Researcher: What surface does this minibinder cover on its target, a bacterial DUF985 domain-containing protein?

The target sequence is MTAKELIETLQLLPHPEGGWYRETYRSAETMTNKKGVQRNVCTAIYFMLEGKDKSHFHRIESDEIWFFHSGEPLKIVMIEDGQLRTVLLGNKISNREMLQFTVPARTWFAAKIKTGNGFSLVSCTVAPGFDFADFELAEREKLTNEFSELKEVIRELTTD

The starting binder, 63 residues long, is EKRRYLKLKDEEKAKKVGEKMKKVLEEKGIDAEIYIHGNIVLLVFESPERRRIIELVKYFKKQ

Structure prediction before any mutation:
């Protein structure tokens, strides 16, 4: 399947972070998160990047697990303790590609296709469940001021 | 493909602002798509429209 066929078949929409998504699950049951806010217990989406698409640096209030499904290997780039950390999602386990990875709550992270070609199709789960009220898309200047040694990676993976 | 968004107080406000933006896009012939995601109004467009989209977002941001 091509990326275009996947977008049509899975009914994917553009995401503010970049790429394409569709919410596939939202728990009816709710809970109170660490900020005292009511949220669904869990949410899940399909998420896809194609070609040179980026999931630009963003963070949320909950842990987010990424599950690799198909396509090109996908890089997840995180800022942890002021340093870059990169993991590679994919199905070639012998090449140190991971089938799933959990991004901790409040971690600035981004993603891109390792090769810059083809597509990468994943699912993401968020618990406590996702709400765009929790979504923070990084502003380039502000993030660079906080992590000045990471200026080049931040410039690549922010929208401004 | 370019993207700009505006984050509003809540989903109800995002839907109202999105409807107003859509009317302006139609009236001025600006080629862009609008998506409502929770409290987010997302605009998706191509490079020729960038300047007009940025101005539109700035206008509604001051509301």

Modeller: It covers the target's strands and loop from L13 to Y21, plus a patch around F132, A133 and F135, offering both nonpolar side chains and backbone groups that can accept hydrogen bonds. Three binder strands face this surface. All structures and outcomes here come from computation, with no affinity measured.

Researcher: Does Y35→H + N39→D in the binder improve binding, or is it a liability?

Modeller: It's a predicted liability, so the starting design remains the parent, meaning the best design so far. Binder Y35 rests against target L13 and P14, whereas the smaller histidine reaches only P14, and binder H37 also loses L13. Loop position 39 just grazes target F132 and A133 with either side chain. Reduced cover of L13 is a plausible cause, but the swaps aren't separated.

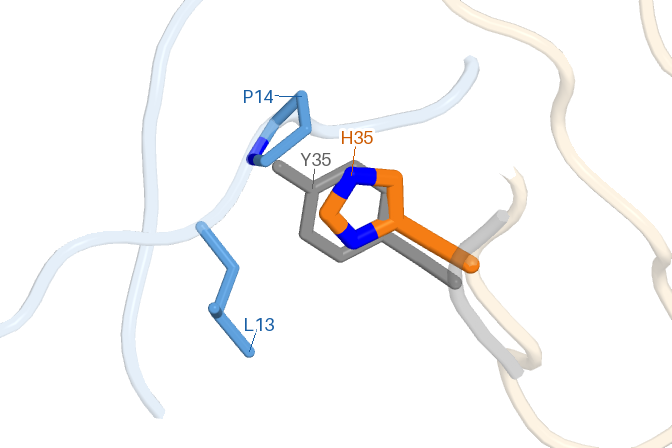
Binder Y35→H beside target L13 and P14, with the old side chain gray, the new one orange and target residues blue. Each close-up shows one of several predicted models, with close polar atoms joined by dashes; some don't hold up in repeat predictions, and the text doesn't count them.

Researcher: Evaluate the effect of L42→F on affinity.

Modeller: Predicted affinity decreases, and the parent stays. On the binder's third strand, either residue lies against target P14, H15 and P16. With phenylalanine, binder Y5 gains a hydrogen bond to the target's L137 backbone, but binder R3 loses target P14, and binder Y35 and H37 lose target L13. The larger ring may nudge its neighbours out of place.

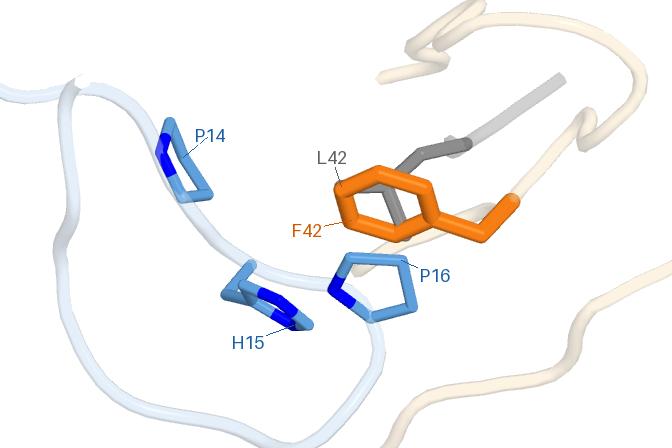
Binder L42→F with target P14, H15 and P16.

Researcher: Predict the outcome of G38→A + I40→E on complex formation.

Modeller: It is predicted to be strongly disfavoured, with no reliable bound arrangement. In the parent, loop residue G38 only brushes target F132, while third-strand I40 sits against it. A carboxylate would be a poor partner for that ring, and alanine could strain a turn suited to glycine, so either swap may be responsible.

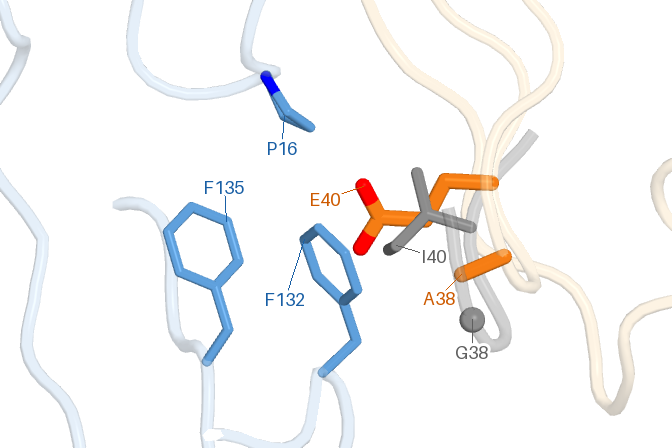
Binder G38→A + I40→E with target P16, F132 and F135.

Researcher: Would replacing the parent with the I40→Y mutant improve our hit?

Modeller: No, it's predicted to be a lateral change, so I40 stays. Tyrosine keeps target F132, adds P16 and F135, and hydrogen bonds to the F135 backbone. Meanwhile binder K7 loses its hydrogen bonds to the backbone of target F132, A133 and F135. The gains and losses may roughly cancel.

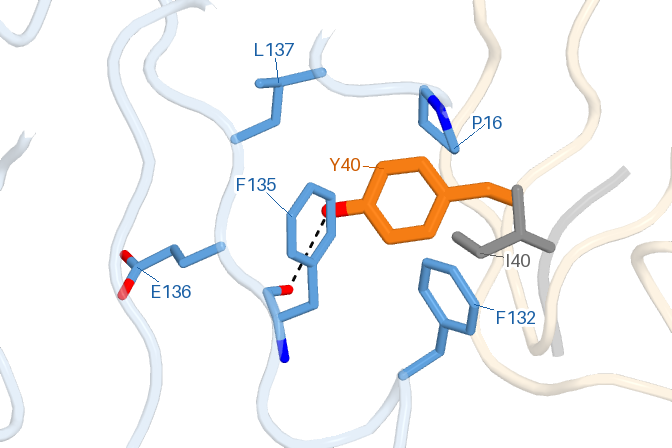
Binder I40→Y with target P16, F132 and F135 through L137.

Researcher: Does R3→Y improve binding, or is it a liability?

Modeller: It's a major predicted liability. From the binder's first strand, R3 lies against target P14 and G18 and hydrogen bonds to the backbone of H15 and G19. The mutant cannot be placed with confidence. Arginine's long chain ends in several hydrogen bond donors, an arrangement that tyrosine probably cannot imitate.

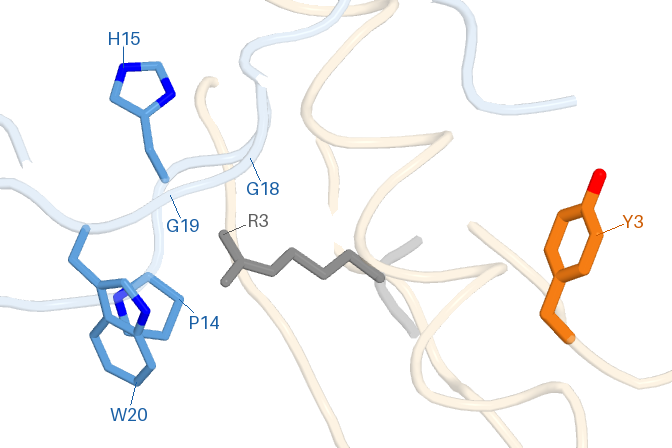
Binder R3→Y laid onto the parent's pose, with target P14, H15, G18, G19 and W20.

Researcher: What is the effect of E1→L + R3→I on affinity?

Modeller: Predicted affinity falls sharply, and no dependable pose emerges. Binder E1, at the chain's start, only skims target W20. Isoleucine has no side-chain donors to replace those of binder R3, making that swap the likelier cause, though this pair doesn't isolate it.

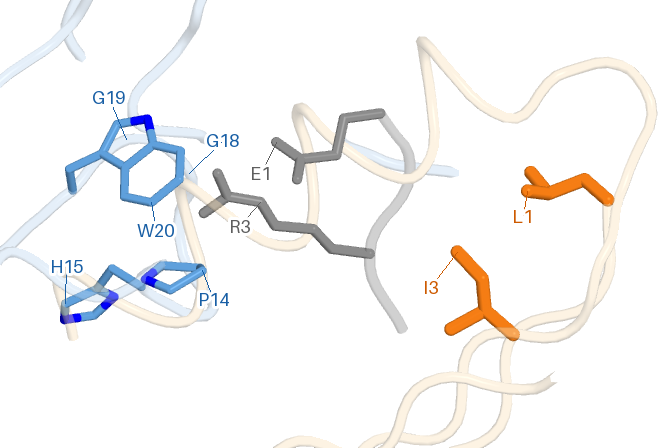
Binder E1→L + R3→I laid onto the parent's pose, with target P14, H15, G18, G19 and W20.

Researcher: What do you predict for complex formation with K7→L?

Modeller: It is predicted to be favoured, and this mutant becomes the parent. On the binder's first strand, K7 touches target A133 and hydrogen bonds to the backbone of F132, A133 and F135. Leucine gives up those bonds and nestles against F132 and A133, while binder N39 gains a hydrogen bond to target D131. Binder Y5 loses target L137, and binder H37 loses target F132 and its bond to the P14 backbone. Burying lysine means stripping water from a charge, so a nonpolar side chain may be the better bargain here despite those losses.

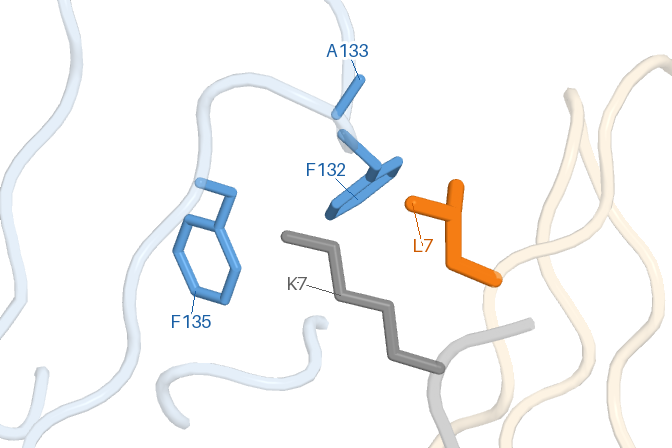
Binder K7→L with target F132, A133 and F135.

Researcher: Would R3→K + V44→A improve on this new parent?

Modeller: No, it's a large predicted setback. Lysine keeps target P14 but loses G18 and the backbone bonds to H15 and G19, so positive charge alone doesn't reproduce arginine's contacts here. On the binder's third strand, V44 touches target P14, while alanine makes no lasting contact. Both losses could contribute.

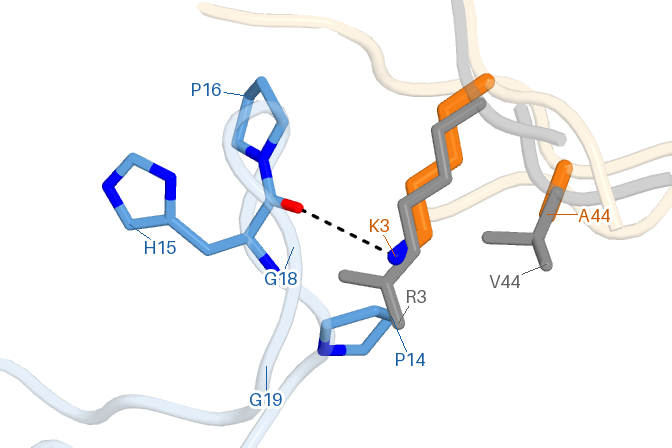
Binder R3→K + V44→A with target P14, H15, P16, G18 and G19.

Researcher: Does V44→T improve binding, or is it a liability?

Modeller: Neither; it's predicted to be neutral, and the parent keeps valine. Threonine has much the same branched shape and still meets target P14, so the position appears to tolerate a hydroxyl.

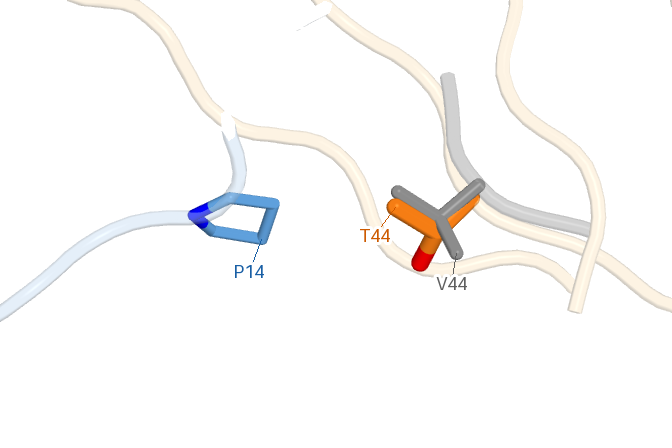
Binder V44→T with target P14.

Researcher: Evaluate the effect of N39→L + I40→W on affinity.

Modeller: Computed affinity drops steeply. Leucine loses the bond from binder N39 to target D131 and finds no steady partner. Tryptophan keeps the contacts that I40 makes in this parent, target P16 and F132, and adds Y21. Binder Y5 regains target L137, but binder H37 loses both its packing and its hydrogen bond with target Y21. The bulky indole may displace that histidine, though the loop swap could matter too.

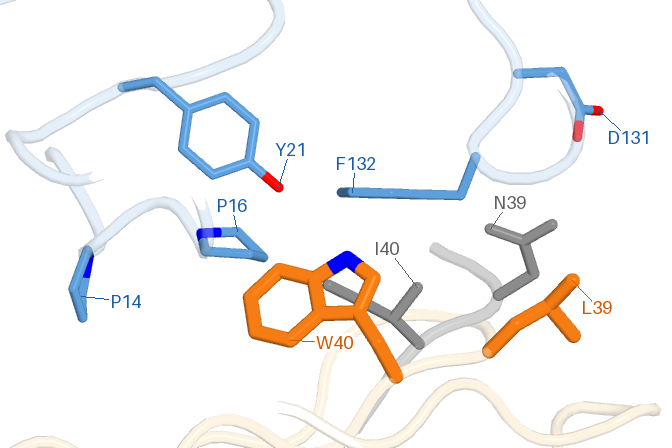
Binder N39→L + I40→W with target P14, P16, Y21, D131 and F132.

Researcher: Predict the outcome of Y5→E on complex formation.

Modeller: It is predicted to be heavily disfavoured. In the parent, first-strand Y5 leans on target P16 and F135, while the mutant has no trustworthy placement. An aromatic ring suits proline and phenylalanine, and glutamate probably removes that fit while bringing a charge to a nonpolar spot.

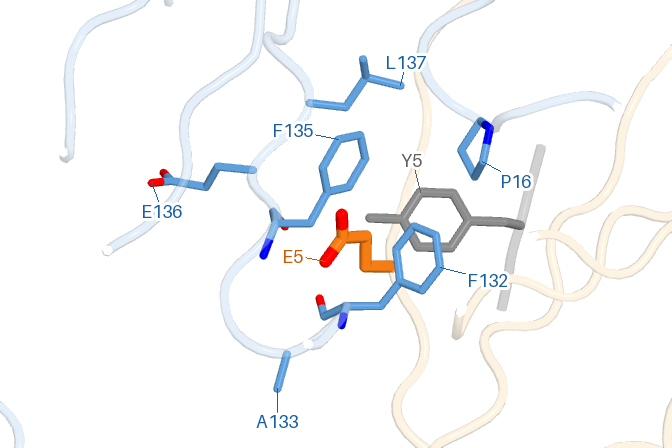
Binder Y5→E laid onto the parent's pose, with target P16, F132, A133 and F135 through L137.

Researcher: Would trading the parent for I40→W + V44→T improve our hit?

Modeller: No, the prediction is a large setback. Tryptophan adds target F135 to P16 and F132, and threonine keeps target P14, but binder N39 loses its bond to target D131. Since V44→T alone is neutral in this parent, tryptophan is the likely cause, perhaps because its bulk disturbs the adjacent loop. Touching more of the target need not mean fitting it better.

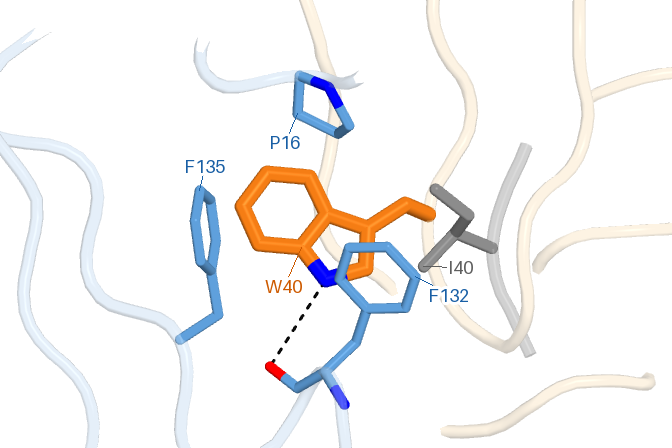
Binder I40→W with target P16, F132 and F135.

Researcher: Does R3→L + Y35→V improve binding, or is it a liability?

Modeller: It's a severe predicted liability, leaving no credible pose. Leucine cannot supply arginine's bonds to target H15 and G19, and valine has less reach than the second-strand tyrosine covering target L13 and P14. Their shares of the damage are unknown.

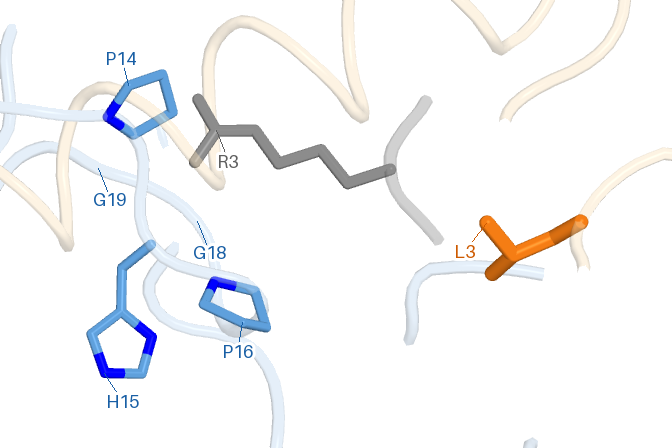
Binder R3→L laid onto the parent's pose, with target P14, H15, P16, G18 and G19.

Researcher: How does R3→S affect affinity?

Modeller: Modelled affinity decreases greatly. Serine hydrogen bonds to the target's P16 backbone, but arginine's contacts with P14, H15, G18 and G19 disappear. The binder shifts, and its N39 lets go of target D131. This suggests that arginine's reach helps position the whole binder.

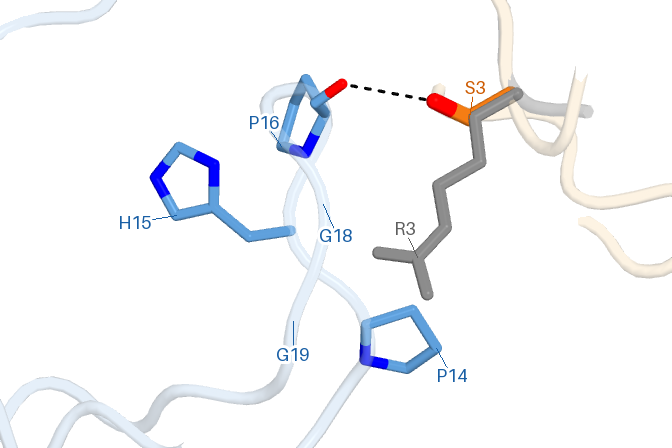
Binder R3→S with target P14, H15, P16, G18 and G19.

Researcher: What is the prediction for complex formation with H37→F?

Modeller: It is predicted to be strongly disfavoured. On the binder's second strand, H37 touches target L13 and Y21 and hydrogen bonds to Y21. Phenylalanine meets target P16, Y21 and F132 but cannot make that bond. Binder Y5 picks up target L137, while binder Y35 loses target L13 and binder N39 loses target D131. The site seems to prefer a compact ring that can pair with tyrosine's hydroxyl.

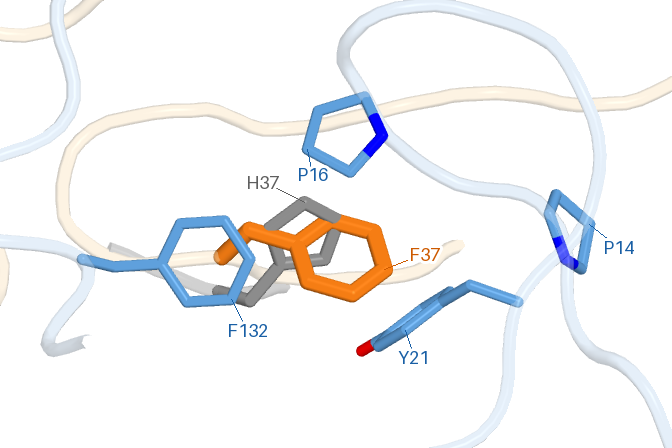
Binder H37→F, with the parent laid onto the mutant's pose, beside target P14, P16, Y21 and F132.

Researcher: Would replacing the parent with K2→Q + V44→R improve our hit?

Modeller: Yes, it's a predicted improvement, and both swaps join K7→L in the new parent. Binder R44 keeps valine's contact with target P14 and extends to W20. First-strand K2 only grazes target T159, and glutamine has no persistent contact. Arginine often lies favourably against tryptophan rings, which could explain the gain, although neither swap appears alone.

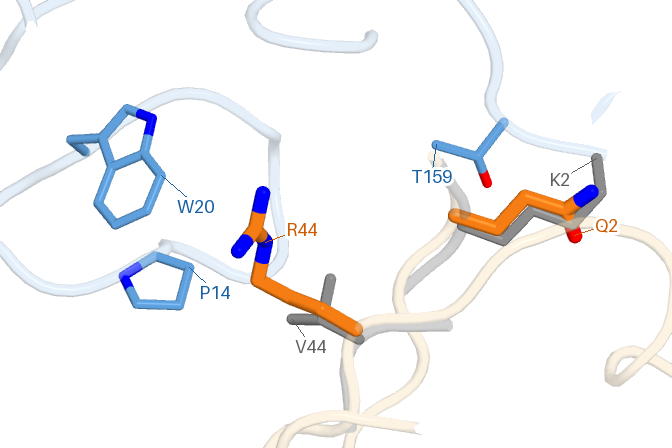
Binder K2→Q + V44→R with target P14, W20 and T159.

Researcher: Does Y35→R + N39→H improve binding, or is it a liability?

Modeller: It's a large predicted liability, with no convincing bound structure, so the parent stays. There, binder Y35 rests on target P14 and binder N39 bonds to target D131. Arginine removes a ring from beside the proline, and histidine may miss asparagine's bonding geometry, but without a pose the cause is unresolved.

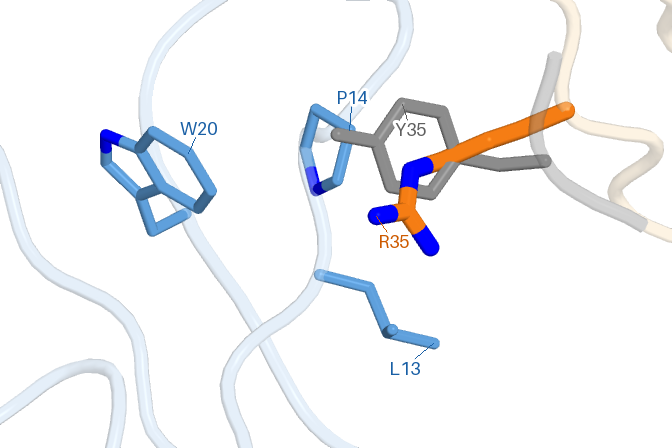
Binder Y35→R with target L13, P14 and W20.

Researcher: Which design is best overall?

Modeller: The one carrying K2→Q + K7→L + V44→R. It is predicted to bind far better than the start, with a confidently modelled interface.

Its sequence is EQRRYLLLKDEEKAKKVGEKMKKVLEEKGIDAEIYIHGNIVLLRFESPERRRIIELVKYFKKQ

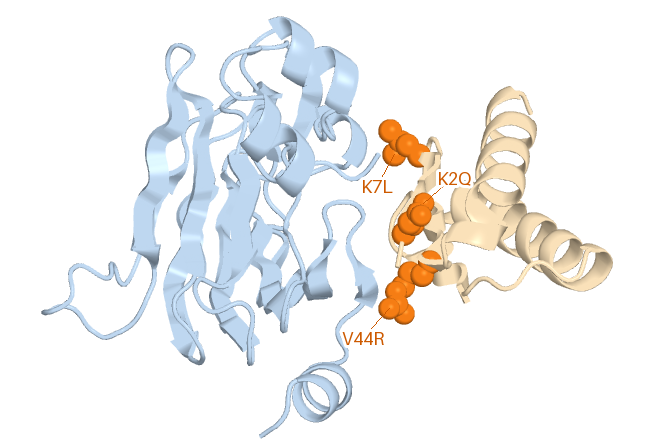
The whole final complex, with the target pale blue, the binder pale orange and side chains that differ from the start as orange spheres.

Researcher: What does this target want from a binder?

Modeller: The predictions favour a nonpolar face held by well-placed hydrogen bonds. Binder R3 reaches the backbone of target H15 and G19, binder H37 bonds to target Y21 and the P14 backbone, and binder N39 bonds to target D131, although no single swap isolates N39.

Around target P16, F132, A133 and F135, they favour an aromatic ring at binder position 5, leucine over lysine at 7, and isoleucine at 40, where tyrosine is tolerated in the starting design. Binder Y35 and L42 cover target P14, with L42 also spanning H15 and P16. Binder position 44 accepts valine or threonine against P14, while arginine, accompanied by Q2, reaches target W20 and fares better.

They argue against replacing binder R3, even in the mutant with lysine there, and against glutamate at 5 or phenylalanine at 37 or 42. Glutamate and tryptophan at 40 also look best avoided, though that evidence comes from paired swaps.